The starting design is a nanobody that lies against several strands and neighbouring loops of a bacterial VOC domain-containing protein. All structures and binding outcomes described here come from computation, not measurement.

Target: MNDEIKIKMYSFTLDCKDPHALAKFYAALLNWEAKVINEDWAYVLAPGKKQGQYPCLLFQRNPEFVPPVWPEEPGAQQQMAHLDFAVNDLEKAVQHAIQCGAKVSEKQFSDEWTVMFDPAGHPFCLCEMKSLIESDSFALL

Starting nanobody: QVQLQESGGGLVQAGGSLRLSCAVSGINFSVLNLYWYRQAPGKQRELVAIIDDDGETKYADSAKGRFTISRDNTKNTVYLQMDNLKPEDTAVYYCNARVQLFEYWGQGTQVTVSS

Residues are numbered sequentially along each chain, not by an antibody scheme. In the binder's CDR1 loop, Ile27 and Asn28 rest on the target's Ile37, Asn28 hydrogen bonds to that strand's backbone, and Val31 meets the target's Lys35 and Gln51. In CDR2, Asp52, Asp54 and Glu56 form salt bridges with the target's Lys50. In CDR3, Val99, Gln100, Leu101 and Phe102 cover the target's Tyr10, Ile37, Trp41, Tyr43 and Leu58.

Each trial mutates the best binder so far, called the reference.

## Trial 1: positions 101 and 103

With leucine 101 changed to isoleucine and glutamate 103 to serine, the binder is predicted to outperform the reference. Ile101 keeps leucine's contact with the target's Tyr10 and also reaches Leu58, while neither residue at 103 steadily touches the target. The added hydrophobic packing is the likelier cause, although the mutations are not tested separately. Both are carried forward.

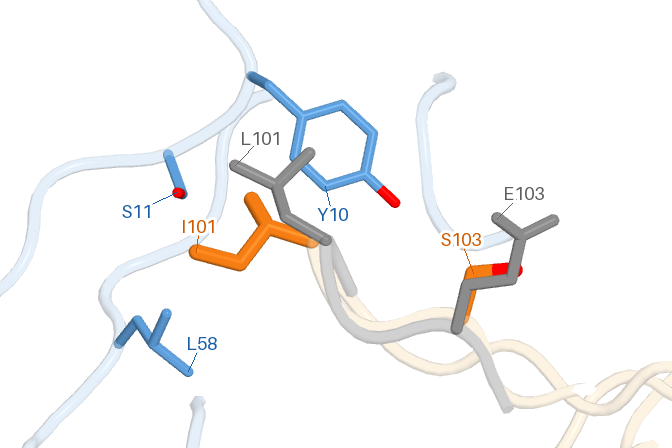
Leucine 101 to isoleucine and glutamate 103 to serine near the target's Tyr10 and Leu58, with old side chains gray, new ones orange and target residues blue. Throughout, dashed lines are the polar contacts of just the one model drawn; a bond that most other predictions lack is treated as absent in the text.

## Trial 2: positions 28 and 52

Versus the reference, mutating asparagine 28 to histidine and aspartate 52 to serine is predicted to weaken binding. The variant has no reliable placement on the target. Histidine's ring may not reproduce asparagine's hydrogen bond to the backbone of the target's Val36, and neutral serine cannot form a salt bridge with Lys50. The reference stays.

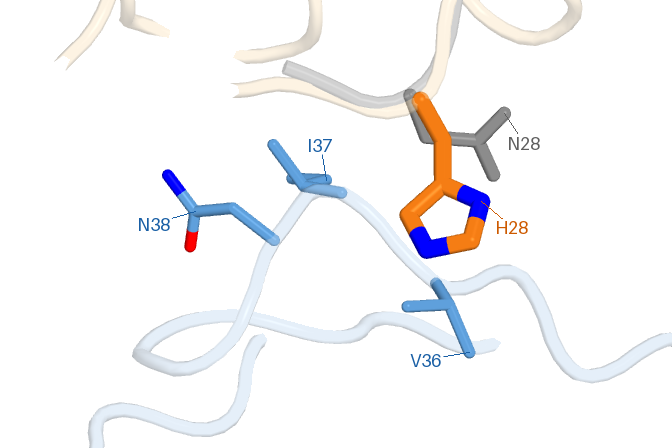
Asparagine 28 to histidine beside the target's Val36, Ile37 and Asn38.

## Trial 3: positions 33 and 100

Mutating asparagine 33 to tyrosine and glutamine 100 to valine gives a predicted hit comparable to the reference. Where Asn33 only grazes the target's Gln51, Tyr33 packs against it and hydrogen bonds to its backbone. Val100 keeps glutamine's contacts with the target's Tyr10, Tyr43 and Leu58 and gains Cys56, but loses Ile37 and retains only its backbone hydrogen bond to Gln51. The binder's Asp53 also pairs with the target's Lys35. Gains and losses may cancel, and neither mutation is kept.

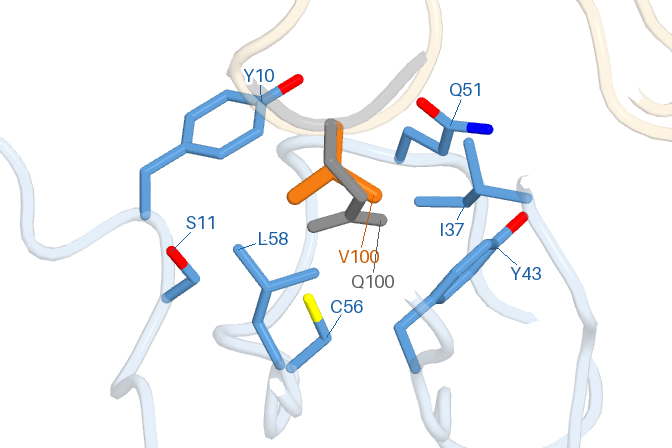
Glutamine 100 to valine among the target's Tyr10, Tyr43, Cys56 and Leu58.

## Trial 4: positions 31 and 100

With valine 31 changed to methionine and glutamine 100 to leucine, the binder is predicted to fall far below the reference. It no longer docks convincingly. In the reference, both positions hold their backbones against the target's Gln51, an arrangement that a longer side chain at 31 or a differently branched one at 100 could upset. Both mutations are dropped.

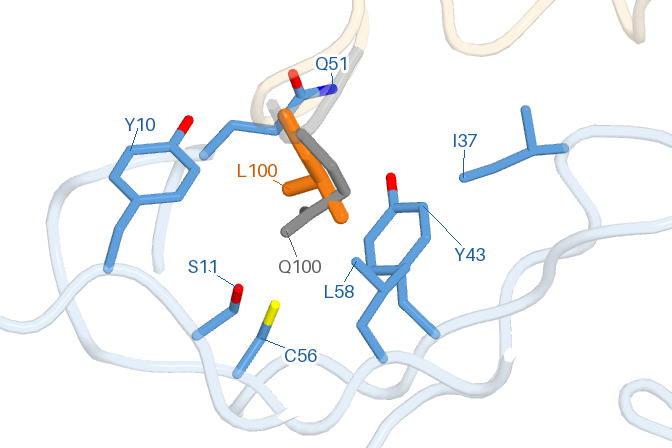
Glutamine 100 to leucine near the target's Tyr10, Tyr43 and Gln51.

## Trial 5: positions 53 and 54

Against the reference, mutating aspartate 53 to tyrosine and aspartate 54 to asparagine lowers predicted binding. Asp53 makes little contact, and Tyr53 adds a hydrogen bond to the backbone of the target's Lys49. Asn54, however, loses the salt bridge to Lys50. Removing negative charge beside these lysines probably costs more than the new bond returns, and the reference stands.

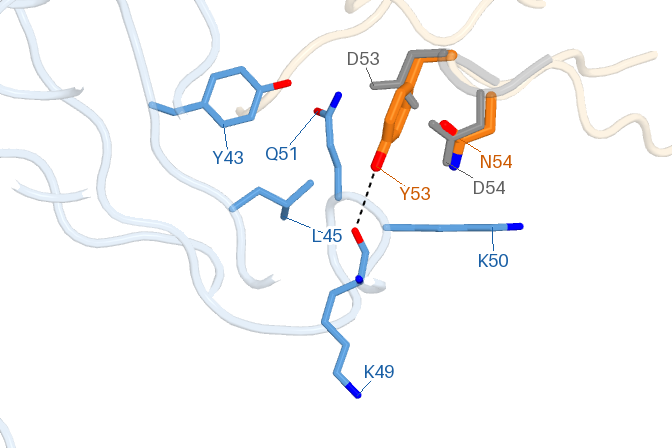
Aspartate 53 to tyrosine and aspartate 54 to asparagine near the target's Lys49 and Lys50.

## Trial 6: positions 26 and 28

The binder with glycine 26 changed to arginine and asparagine 28 to aspartate is a weaker predicted hit than the reference. Arg26, like glycine, merely brushes the target's Asn38. Asp28 keeps the backbone pairing with the target's Ile37 but loses the packing there and the hydrogen bond to Val36. A likely reason is that aspartate lacks asparagine's amide hydrogen donor. Neither mutation is retained.

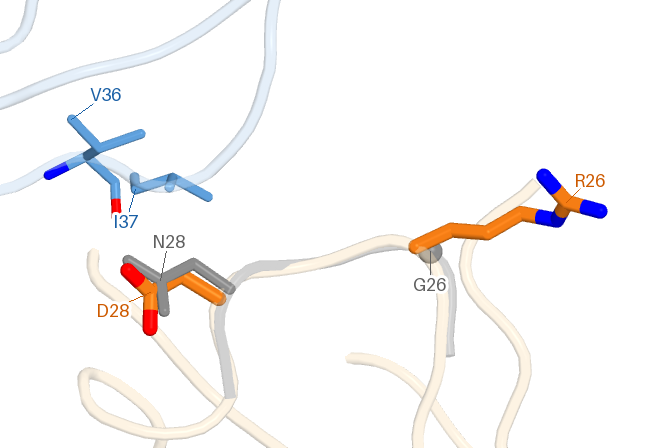
Asparagine 28 to aspartate and glycine 26 to arginine, with the target's Val36 and Ile37.

## Trial 7: positions 52 and 100

With aspartate 52 changed to tyrosine and glutamine 100 to glycine, the binder is expected to underperform the reference. Its position on the target becomes uncertain. Tyrosine removes a charge facing the target's Lys50, and glycine leaves no side chain to lie against Tyr10, Tyr43 and Leu58. Either could be responsible, and both are discarded.

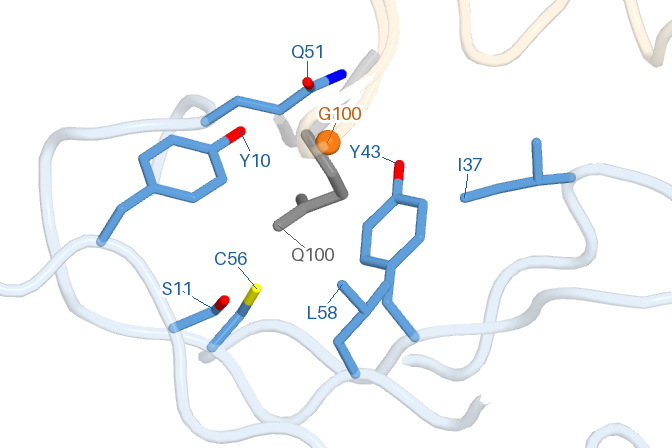
Glutamine 100 to glycine near the target's Tyr10, Tyr43 and Leu58.

## Trial 8: positions 56 and 99

Versus the reference, mutating glutamate 56 to glutamine and valine 99 to tyrosine makes predicted binding far worse. No dependable complex emerges. Gln56 lacks the charge for a salt bridge to the target's Lys50, and tyrosine may be too large for valine's place against Ile37 and Tyr43. The reference is unchanged.

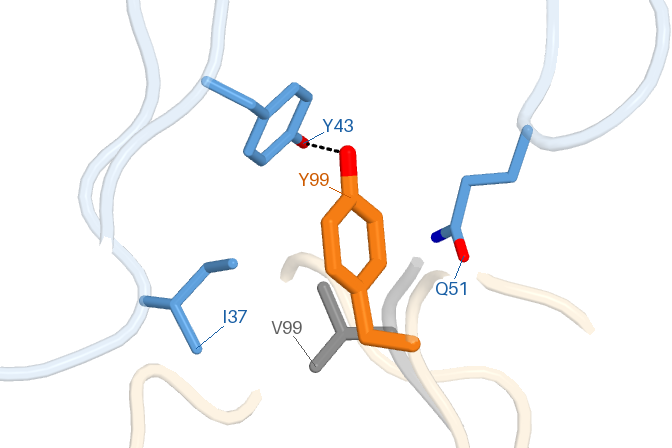
Valine 99 to tyrosine beside the target's Ile37 and Tyr43.

## Trial 9: positions 99 and 100

Mutating valine 99 to glutamine and glutamine 100 to tyrosine yields a much weaker predicted hit than the reference. The binder cannot be placed with confidence. Both original residues touch the target's Ile37 and Tyr43, where a polar amide at 99 and a bulky ring at 100 plausibly disrupt the packing. The pair is set aside.

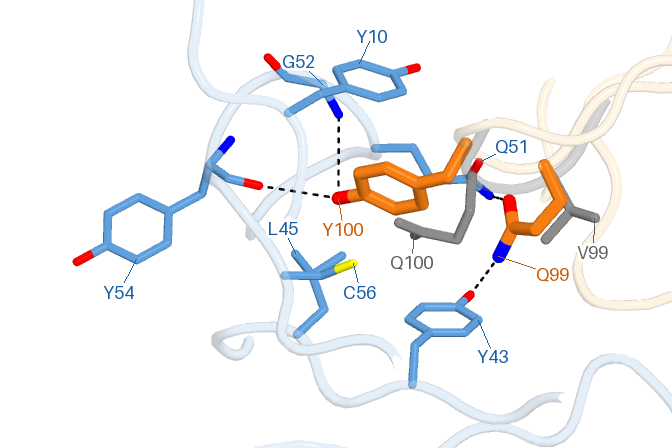
Valine 99 to glutamine and glutamine 100 to tyrosine near the target's Tyr10, Tyr43 and Gln51.

## Trial 10: positions 52 and 102

With aspartate 52 changed to glutamate and phenylalanine 102 to serine, the binder is predicted to roughly match the reference. Glu52 preserves the charge and the salt bridge to the target's Lys50. Ser102 gives up phenylalanine's packing on the target's Ile37 and Trp41. The contacts do not explain why this costs so little, but the ring is evidently dispensable in this variant. The reference stays.

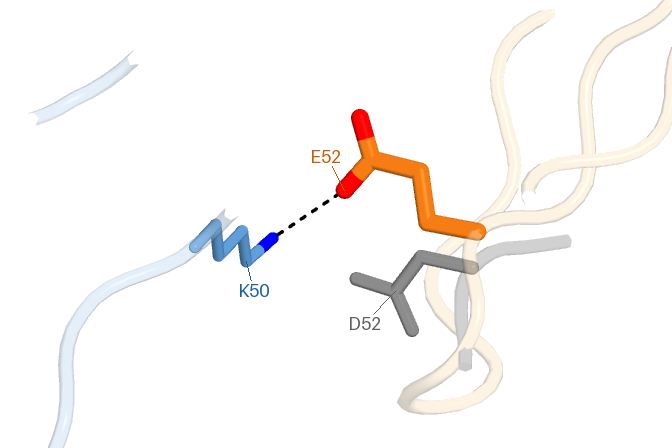
Aspartate 52 to glutamate beside the target's Lys50.

## Trial 11: positions 27 and 99

Compared with the reference, mutating isoleucine 27 to proline and valine 99 to serine sharply reduces predicted binding. The variant finds no clear seat. Both original side chains rest on the target's Ile37; proline may distort CDR1, while small, polar serine offers little hydrophobic surface. Neither is carried forward.

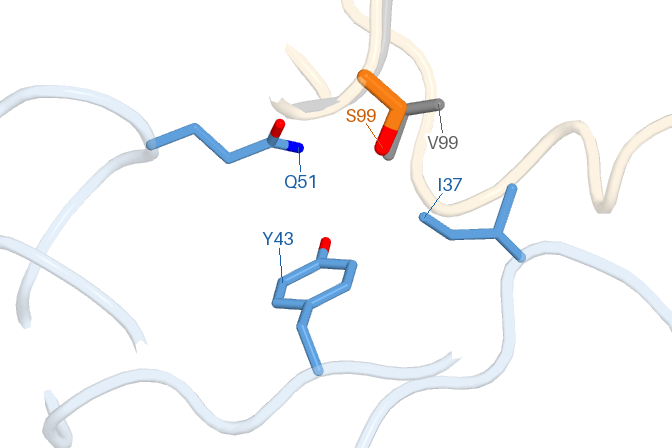
Valine 99 to serine beside the target's Ile37 and Tyr43.

## Trial 12: positions 33 and 102

The binder with asparagine 33 changed to glycine and phenylalanine 102 to tyrosine is a weaker predicted hit than the reference. Gly33 loses a faint contact with the target's Gln51. Tyr102 still meets the target's Trp41 but leaves Ile37, and the binder's Ile101 slips off the target's Leu58. The added hydroxyl may displace CDR3, or glycine may loosen the structure beside it. Both are dropped.

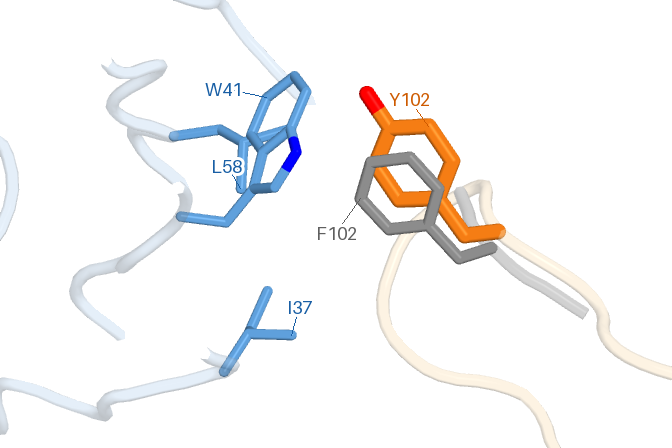
Phenylalanine 102 to tyrosine near the target's Ile37, Trp41 and Leu58.

## Trial 13: positions 28 and 102

With asparagine 28 changed to serine and phenylalanine 102 to glutamate, the binder is predicted to perform far worse than the reference. No trustworthy binding mode remains. Serine may be too short to reach the backbone of the target's Val36, and glutamate brings a charge to the hydrophobic surface of Ile37 and Trp41. The reference stands.

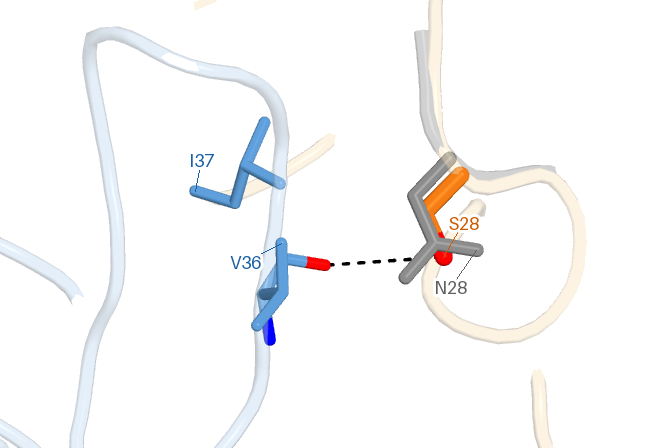
Asparagine 28 to serine beside the target's Val36 and Ile37.

## Trial 14: positions 99 and 102

Versus the reference, mutating valine 99 to leucine and phenylalanine 102 to isoleucine greatly weakens predicted binding. The binder loses its defined placement, although both replacements are hydrophobic. This suggests that shape matters around the target's Ile37, which both original residues touch. Every variant lacking Val99 has fared far worse, though always with a second mutation. Neither change is kept.

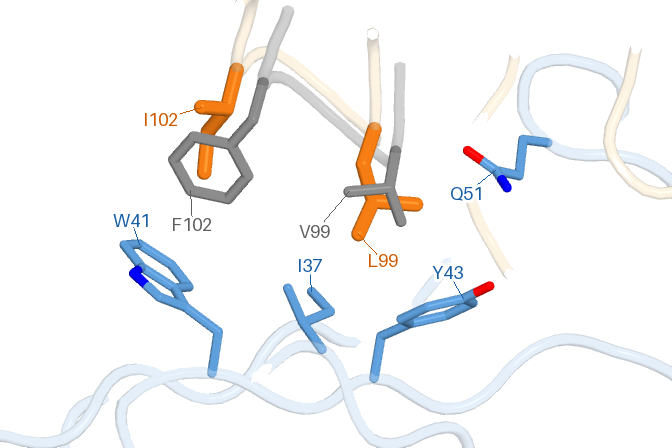
Valine 99 to leucine and phenylalanine 102 to isoleucine near the target's Ile37, Trp41 and Tyr43.

## Trial 15: positions 33 and 53

Mutating asparagine 33 to leucine and aspartate 53 to tryptophan gives a weaker predicted hit than the reference. Both original residues only skim the target's Gln51. Leu33 makes no lasting contact, whereas Trp53 packs against the target's Lys50 and Gln51. Meanwhile the binder's Gln100 loses the target's Leu58, so added bulk in CDR2 may come at the expense of CDR3. Both are discarded.

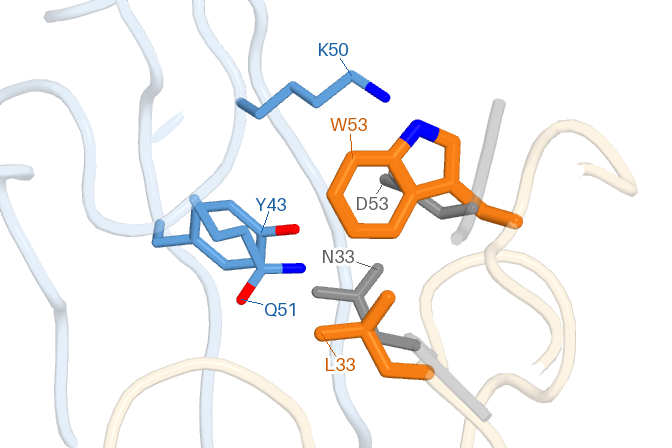
Aspartate 53 to tryptophan and asparagine 33 to leucine near the target's Lys50 and Gln51.

## Trial 16: positions 100 and 102

With glutamine 100 changed to valine and phenylalanine 102 to leucine, the binder is predicted to outperform the reference. As in trial 3, Val100 trades the target's Ile37 and a hydrogen bond to Gln51 for contact with Cys56, while its backbone still holds Gln51. Leu102 preserves phenylalanine's packing on the target's Ile37 and Trp41. These compact aliphatic side chains may fit well together, but neither can be credited alone. This variant becomes the reference.

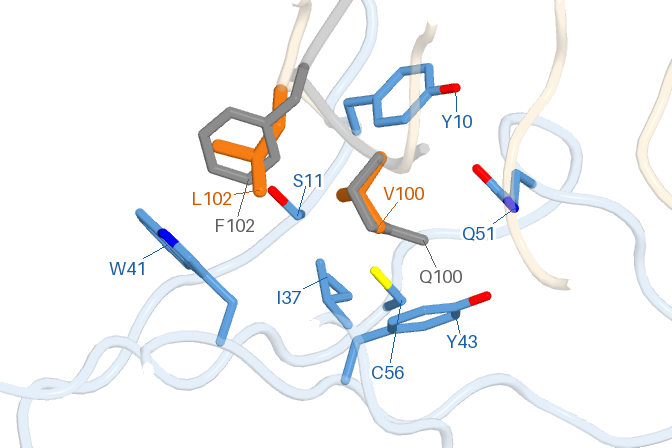
Glutamine 100 to valine and phenylalanine 102 to leucine among the target's Tyr10, Ile37, Trp41 and Cys56.

## Trial 17: positions 27 and 58

Versus the reference, mutating isoleucine 27 to leucine and lysine 58 to threonine improves predicted binding. Ile27 packs on the target's Ile37, whereas Leu27 only grazes Ile37 and Asn38. Neither Lys58 nor Thr58 in the binder steadily touches the target, so these contacts do not account for the gain. Both mutations are kept.

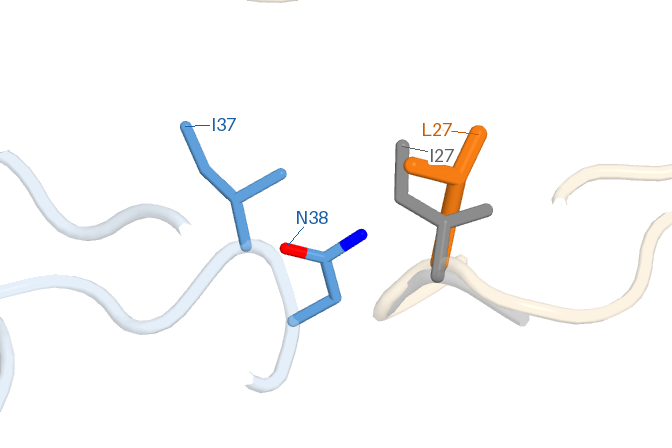
Isoleucine 27 to leucine beside the target's Ile37 and Asn38.

## What the target wants

The best design comes from trial 17 and carries Leu27, Thr58, Val100, Ile101, Leu102 and Ser103. It is predicted to bind far better than the starting nanobody, with moderate confidence in the modelled interface.

Final nanobody: QVQLQESGGGLVQAGGSLRLSCAVSGLNFSVLNLYWYRQAPGKQRELVAIIDDDGETTYADSAKGRFTISRDNTKNTVYLQMDNLKPEDTAVYYCNARVVILSYWGQGTQVTVSS

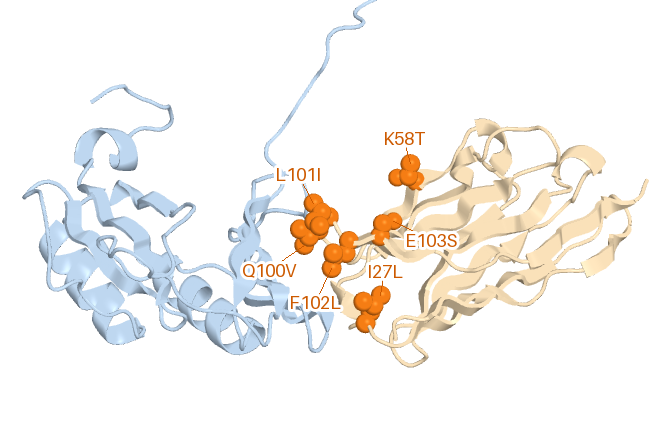
The final complex, with the target pale blue, the binder pale orange and side chains that differ from the start as orange spheres.

Because the mutations come in pairs, each positional preference is an inference. The predictions favor an aliphatic CDR3. Val99 sits on the target's Ile37 and Tyr43 and is best left alone. Val100 covers the target's Tyr10, Tyr43, Cys56 and Leu58, and Ile101 shares Tyr10 and Leu58. Leu102 meets the target's Ile37 and Trp41, although this position also tolerates serine in one pairing.

Around this core, the predictions favor specific polar contacts. The binder's Asn28 supplies an amide for the backbone of the target's Val36, Gly26 hydrogen bonds through its backbone to Asn38, and Val31 packs on Lys35 while its backbone holds Gln51. Acidic residues at binder positions 52 and 54 pair with the target's Lys50, whereas Glu56 no longer does so in the final complex.

The predictions argue against replacing the binder's Val99 or Asn28, removing negative charge from CDR2, or putting glycine, leucine or tyrosine at position 100. Variants with tyrosine, glutamate or isoleucine at 102 also fare poorly, and large aromatic residues at 53 add contacts without a predicted benefit.